Fitting a nanobody to a charged helix on Ambispora 12738_t:CDS:1

The site on 12738_t:CDS:1, a protein from Ambispora, is a helix crowded with acids and lysines, with more basic residues nearby. A binder must displace water from this surface while accommodating charges of both signs. All structures here are predicted, and every outcome is computed from their interfaces, not measured.

Target: MSDKTYNVLYKPDTPSSVIDKHEADFKAQGAKVVRNKLYKGLMVTMPEANFTVFSAQKDPHIDTIEADGEVKTQ

Starting nanobody: QVQLQESGGGLVQAGGSLRLSCAVSGITISDYIMYWYRQAPGKQRELVAIIIRDGSPFYADSAKGRFTISRDNTKNTVYLQMDNLKPEDTAVYYCNAEDDDDSYWGQGTQVTVSS

Predicted complex (target, then binder):
């Protein structure tokens, strides 16, 4: 019941092989993953505890991670 | 037209091995991320293995150490080597090809593991 959606945004020069690898690793853990077609990014839905392991690795190709449900307008 | 055709399933005793094949036509498999999924009766379909475009493999926990995904780009075919099979591996196995735009599925091959 703790699944959350994260938007993982990559630096513009990130090789597609890095993104492929992250996508496959998330999917192998059981996450729902959607690849962003406009920017280099992955939208990942998985348990918060599991995503924390990934985010703690601080992959240098990642620009920004945003959690779903953030209020951005107004 | 794109076709994915699984084969190699069957009945096997626990502890045995099978190799599944997914013969692909209409696309070049190295341009796609290739997947194996399985679905047992009354259960949701679950991921088994992935081979990404550069050939690197990834596995669900249930498959790690027992199953090996591979491909032969000259035959345009993806394989799943399944070793040390257990009754819990009984399912219909499907291959799937995805890129940014398209997703293609085979019709599946039955694997039955008896005790």
């Amino acid at each position: 019941m703790s699944d959350k959606t994260y938007n993982v945004l990559y630096k513009p020069d990130t090789p597609s092989s890095v993104i492929d690898k992250h996508e496959a690793d998330f999917k192998a853990q059981g996450a729902k993953v959607v690849r962003n077609k406009l920017y280099k990014g992955l939208m990942v839905t998985m348990p918060e505890a599991n995503f924390t392991v990934f985010s703690a690795q601080k992959d240098p190709h990642i620009d920004t991670i945003e959690a779903d449900g953030e209020v951005k307008t107004q | 037209q794109v076709q994915l055709q699984e084969s190699g399933g069957g009945l096997v005793q626990a502890g045995g091995s099978l190799r599944l094949s997914c013969a692909v036509s209409g696309i070049t498999i190295s341009d796609y991320i290739m997947y194996w999924y399985r679905q047992a009766p009354g259960k949701q379909r679950e991921l088994v293995a992935i081979i990404i475009r550069d050939g690197s493999p990834f596995y669900a926990d249930s498959a790690k150490g027992r199953f090996t995904i591979s491909r032969d780009n000259t035959k345009n075919t993806v394989y799943l080597q399944m070793d040390n099979l257990k009754p819990e591996d009984t399912a219909v196995y499907y291959c799937n090809a995805e890129d940014d735009d398209d997703s293609y599925w085979g019709q599946g091959t039955q694997v039955t593991v008896s005790s």

Numbering is sequential along each chain. Mutations are always in the nanobody, and each variant is built on and compared with the incumbent, the best design so far.

The first variant combines I33F in CDR1 with E98D in CDR3. I33 grazes target D20, E23 and R35, while E98 forms a salt bridge with target K27. It outperforms the start by a wide margin in silico and becomes the incumbent. F33 packs against target D20 and E23, D98 has no steady contact, and binder D54 gains a bridge to target K21. The larger ring may fill a gap, though neither mutation is isolated.

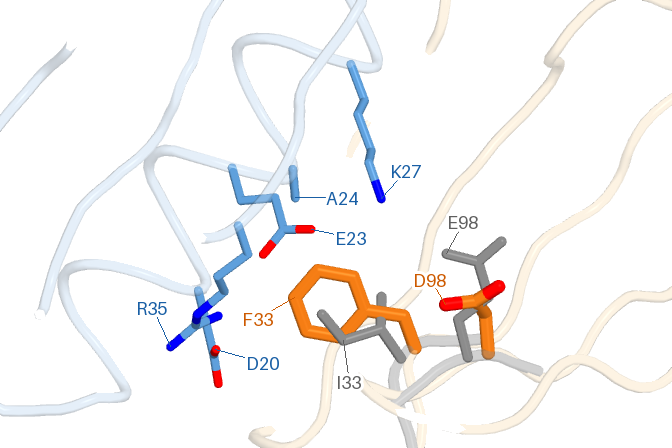
I33F and E98D (old side chains gray, new orange) beside target D20, E23, K27 and R35 (blue). The close-ups each come from a single predicted structure, whose polar contacts are dashed; some don't hold up in repeat predictions, and the text doesn't count them.

Next come R53E and F58Y in CDR2, with D101W in CDR3. R53 bridges to target D20 while lying near R35, F58 packs on target K21, A24 and D25, and D101 bridges to target K37. The variant underperforms badly in silico, with no reliable pose. Losing both bridges and facing D20 with an acid could explain this.

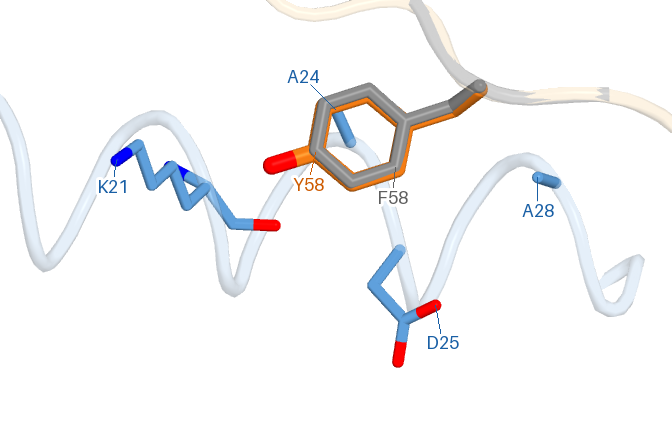
F58Y overlaid on the earlier pose, near target K21, A24 and D25.

D54H and S56T alter CDR2, where D54 pairs with target K21 and S56 brushes it. This variant falls far short, and its docking is uncertain. Mostly neutral histidine is probably a poor substitute for the acid.

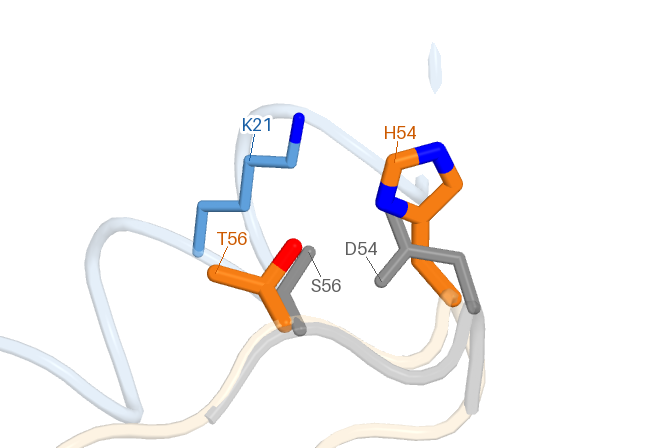
D54H and S56T overlaid on the earlier pose, near target K21.

In CDR1, D31R changes a residue without steady contact, and F33V replaces the ring on target D20 and E23. The pair underperforms heavily, yielding no trustworthy complex. Valine may be too short to reach the helix.

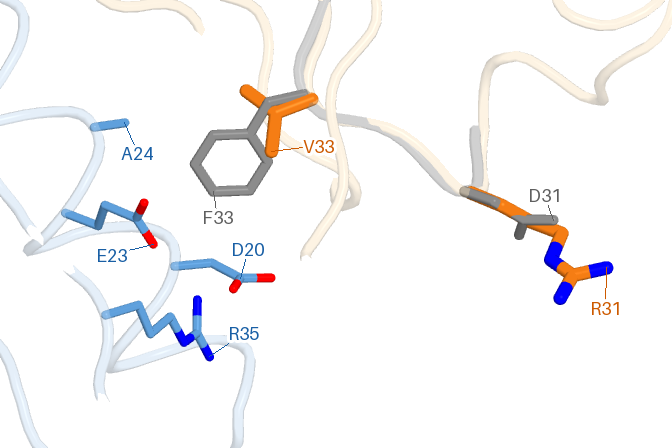
F33V and D31R overlaid on the earlier pose, near target D20 and E23.

F58Y returns, again at the ring on target K21, A24 and D25, now with D100L in CDR3. D100 makes a backbone hydrogen bond to target K37. The result is far below the incumbent, without a credible pose. Leucine keeps the backbone atoms, so the lost charge near basic residues may matter.

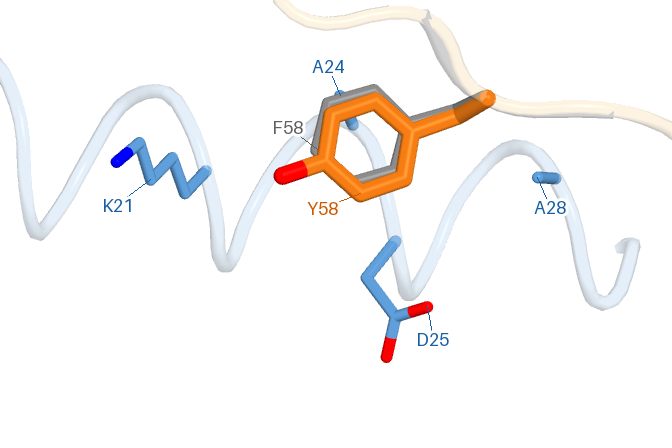
F58Y overlaid on the earlier pose, beside target K21, A24 and D25.

I50Y, I52D and F58K remodel CDR2. I50 rests on target A24, I52 on D20 and K21, and F58 on K21, A24 and D25. In silico the trio underperforms severely and cannot be placed with confidence. Charges replacing nonpolar packing, including an acid beside target D20, are a plausible cause.

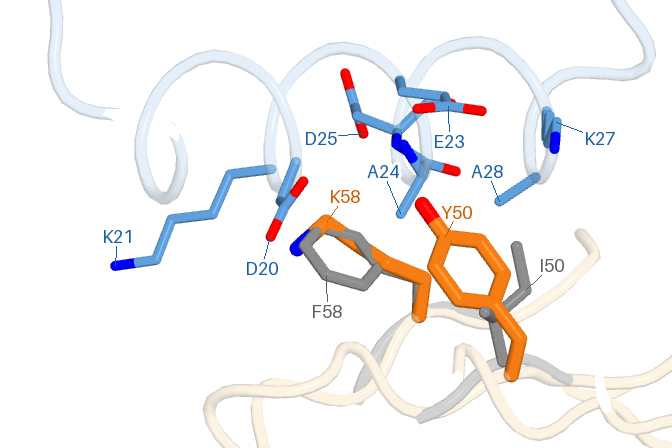
F58K and I50Y overlaid on the earlier pose, near target K21, A24 and K27.

F33R, I50L and D101K change the residues on target D20 and E23, on A24, and bridging to K37, respectively. A large drop follows, with no dependable pose. Arginine may not reproduce the ring's packing despite the nearby acids, and K101 could repel target K37.

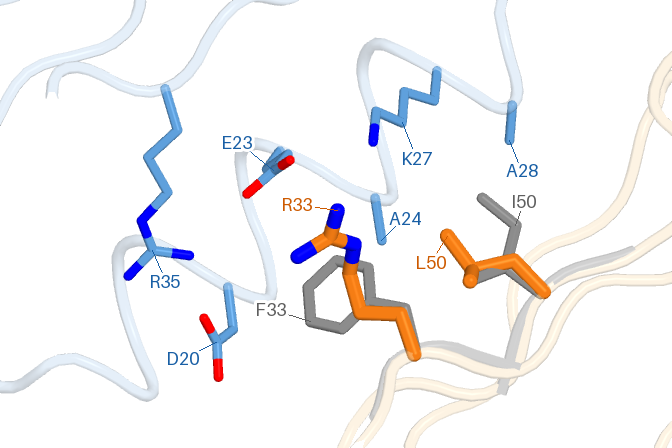
F33R and I50L overlaid on the earlier pose, near target D20, E23 and A24.

The next set is I52T, S56R and D101S. I52 packs on target D20 and K21, S56 grazes K21, and D101 pairs with K37. It underperforms by a wide margin, its position unresolved. Threonine offers less nonpolar surface, and arginine may repel target K21.

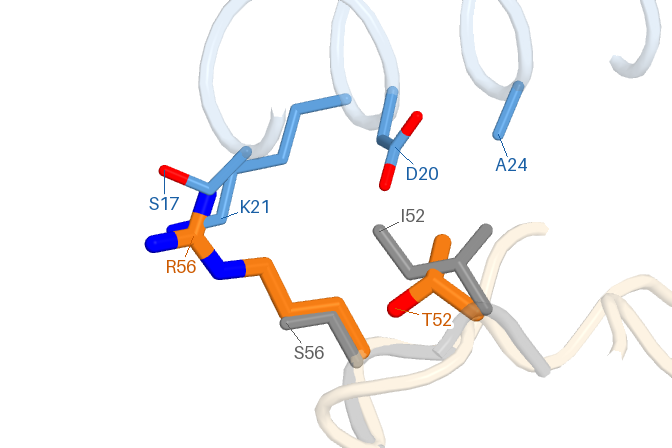
S56R and I52T overlaid on the earlier pose, near target D20 and K21.

Y35D in CDR1 accompanies I50L. Y35 packs on and hydrogen-bonds to target K27, and I50 contacts target A24. This variant outperforms the incumbent in silico and replaces it. D35 bridges to target K27, while L50 reaches both A24 and K27. Binder F33 adds packing on A24, and D100 gains a bridge to target R35. A smaller residue at 35 and differently branched neighbor may let the helix settle closer.

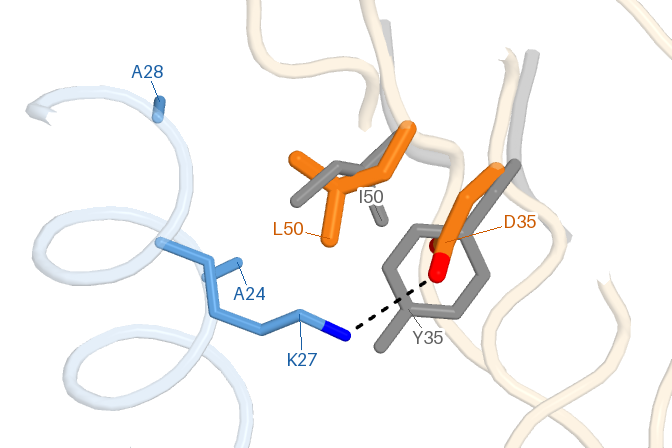
I50L and Y35D beside target A24, K27 and A28.

F58P and Y59V replace the ring on target K21, A24 and D25 and a CDR2 neighbor that skims target A28. The variant underperforms sharply, with no convincing pose. Proline removes the aromatic face and may distort the strand.

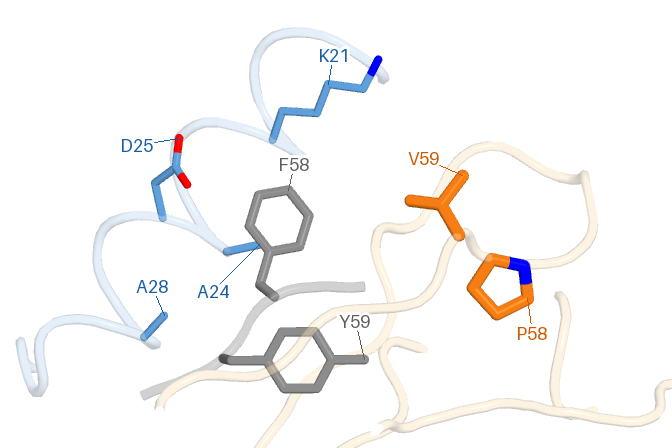
F58P and Y59V overlaid on the earlier pose, near target K21, A24, D25 and A28.

F58T and Y59D change those same contacts along the helix. Again the outcome is far worse and the docking unreliable. Small polar side chains probably leave target A24 poorly covered.

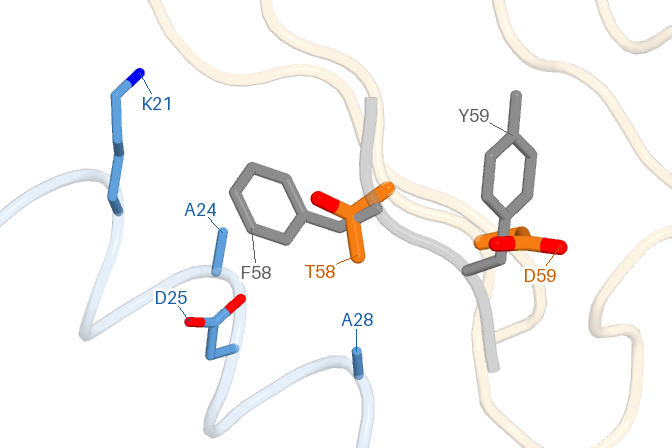
F58T and Y59D beside target K21, A24, D25 and A28.

D54L and S56R replace residues that, in this incumbent, only brush target K21. They underperform greatly in silico, leaving no secure pose. Such light contacts hardly explain the loss, though a more positive loop could disfavor that lysine.

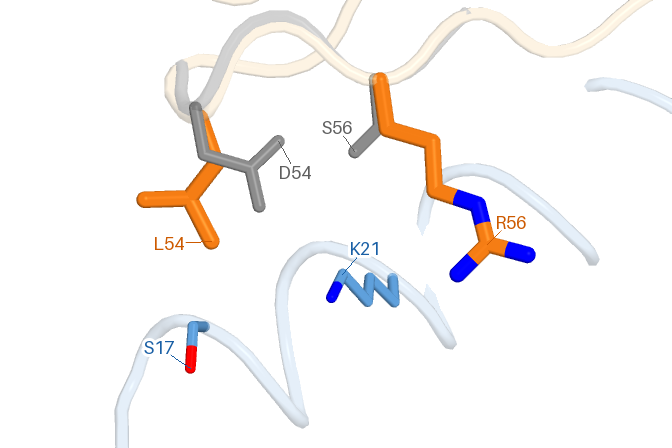
D54L and S56R overlaid on the earlier pose, near target S17 and K21.

F58L and Y59L, at the contacts spanning target K21 to A28, are joined by D100Y. D100 bridges to target R35 and bonds through its backbone to K37. The combination trails far behind, without a believable complex. Either the lost bridge or the lost rings could be responsible.

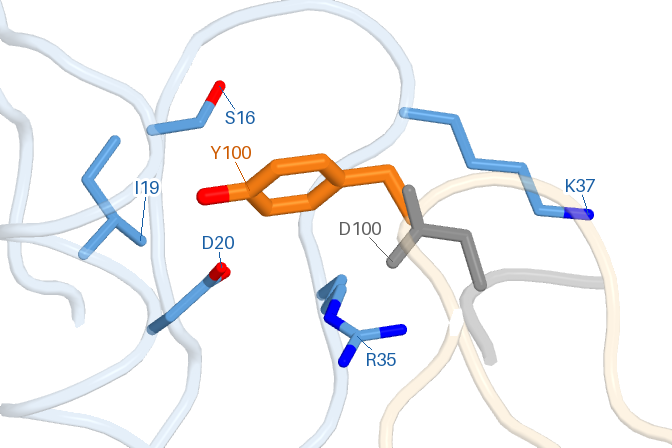
D100Y beside target D20, R35 and K37.

F33I and D35Y restore starting residues where F33 packs on target D20, E23 and A24 and D35 pairs with target K27. The reversion underperforms markedly, and no pose is reliable. Since Y35 was tolerated alongside F33 and I50, the missing ring is the likelier cause, though neither change is tested alone.

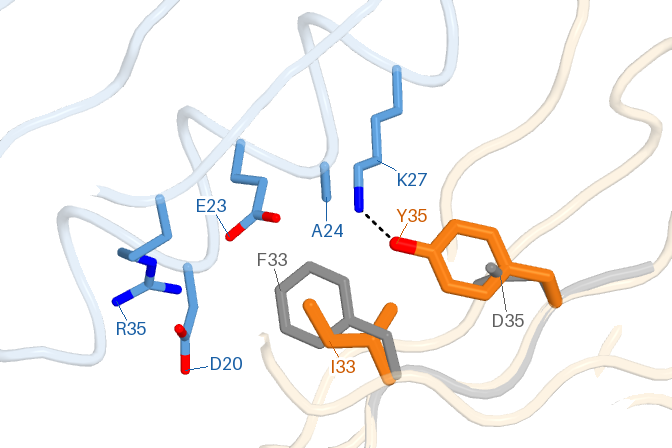
F33I and D35Y beside target D20, E23, A24 and K27.

D35G, F58Y and D101S follow. D35 bridges to target K27, F58 covers target K21, A24 and D25, and D101 bridges to target K37. In silico this set outperforms the incumbent and is carried forward. G35 has no steady contact, Y58 packs on A24 and D25, and S101 just grazes K37. These thinner contacts do not explain the gain, although binder D98 now bridges to target K27. The earlier losses with F58Y and D101S evidently depended on their companions or background.

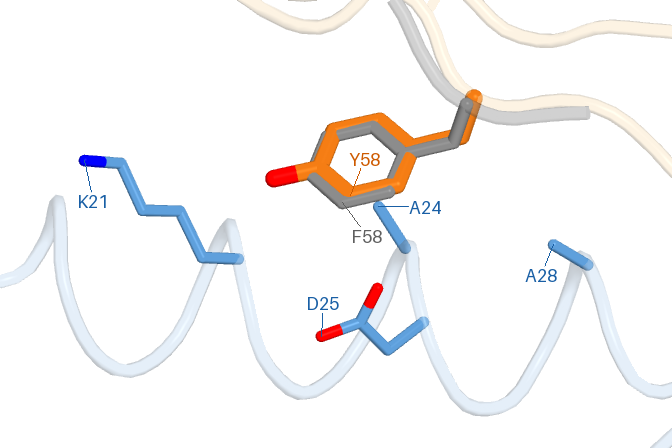
F58Y beside target K21, A24, D25 and A28.

L50I, I52T and Y58K alter the packing on target A24 and K27, on D20 and K21, and on A24 and D25, respectively. The variant underperforms steeply, with no settled pose. Isoleucine served at 50 before, so suspicion falls on the polar replacements at 52 and 58.

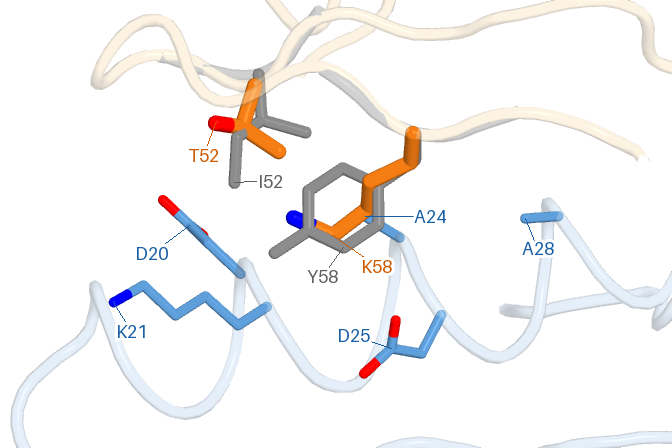
Y58K and I52T overlaid on the earlier pose, near target D20, K21, A24 and D25.

I52L and D54N change a residue packed on target D20 and K21 and one that skims K21. Conservative as they are, they underperform badly in silico and give no trustworthy pose. Isoleucine's branching or the acid's charge may matter, but the pair cannot separate them.

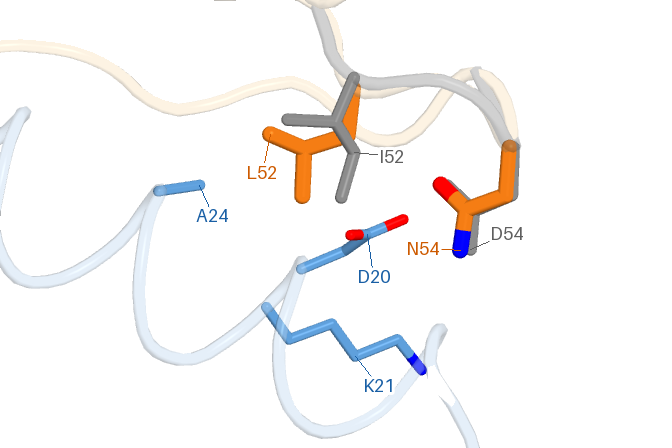
I52L and D54N overlaid on the earlier pose, near target D20, K21 and A24.

The best design overall carries I33F, Y35G, I50L, F58Y, E98D and D101S. It far outperforms the start in silico and has a confidently predicted interface.

Final nanobody: QVQLQESGGGLVQAGGSLRLSCAVSGITISDYFMGWYRQAPGKQRELVALIIRDGSPYYADSAKGRFTISRDNTKNTVYLQMDNLKPEDTAVYYCNADDDSDSYWGQGTQVTVSS

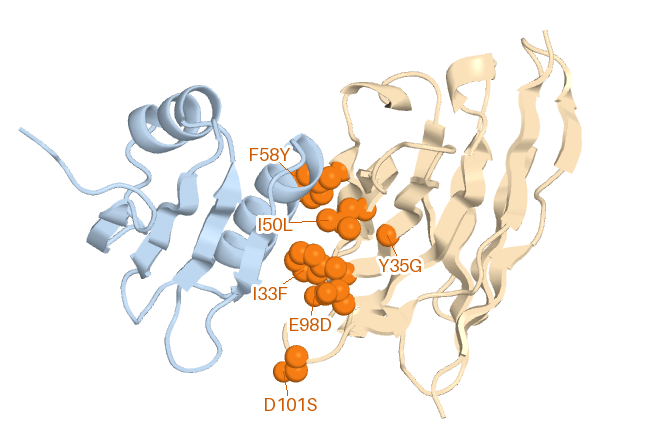
The final complex, with the target pale blue, the binder pale orange and side chains differing from the start as orange spheres.

The predictions favor nonpolar packing around target A24 and the neighboring charged side chains. On the binder, that means phenylalanine at 33, an aromatic at 58, leucine at 50, isoleucine at 52 and framework L47 against target K27. Charge pairs flank this patch, with binder R53 meeting target D20, D98 meeting K27 and D100 meeting R35. These persist despite like charges nearby, R53 near target R35 and both aspartates near target E23. Binder positions 35 and 101 can be small and need no salt bridge.

The predictions argue against losing the rings at 33 and 58, making 52 polar, removing the acids at 54 and 100, or placing arginine at 56 near target K21. Each caution rests on combined mutations, so it is a guide to modelled binding rather than an isolated effect.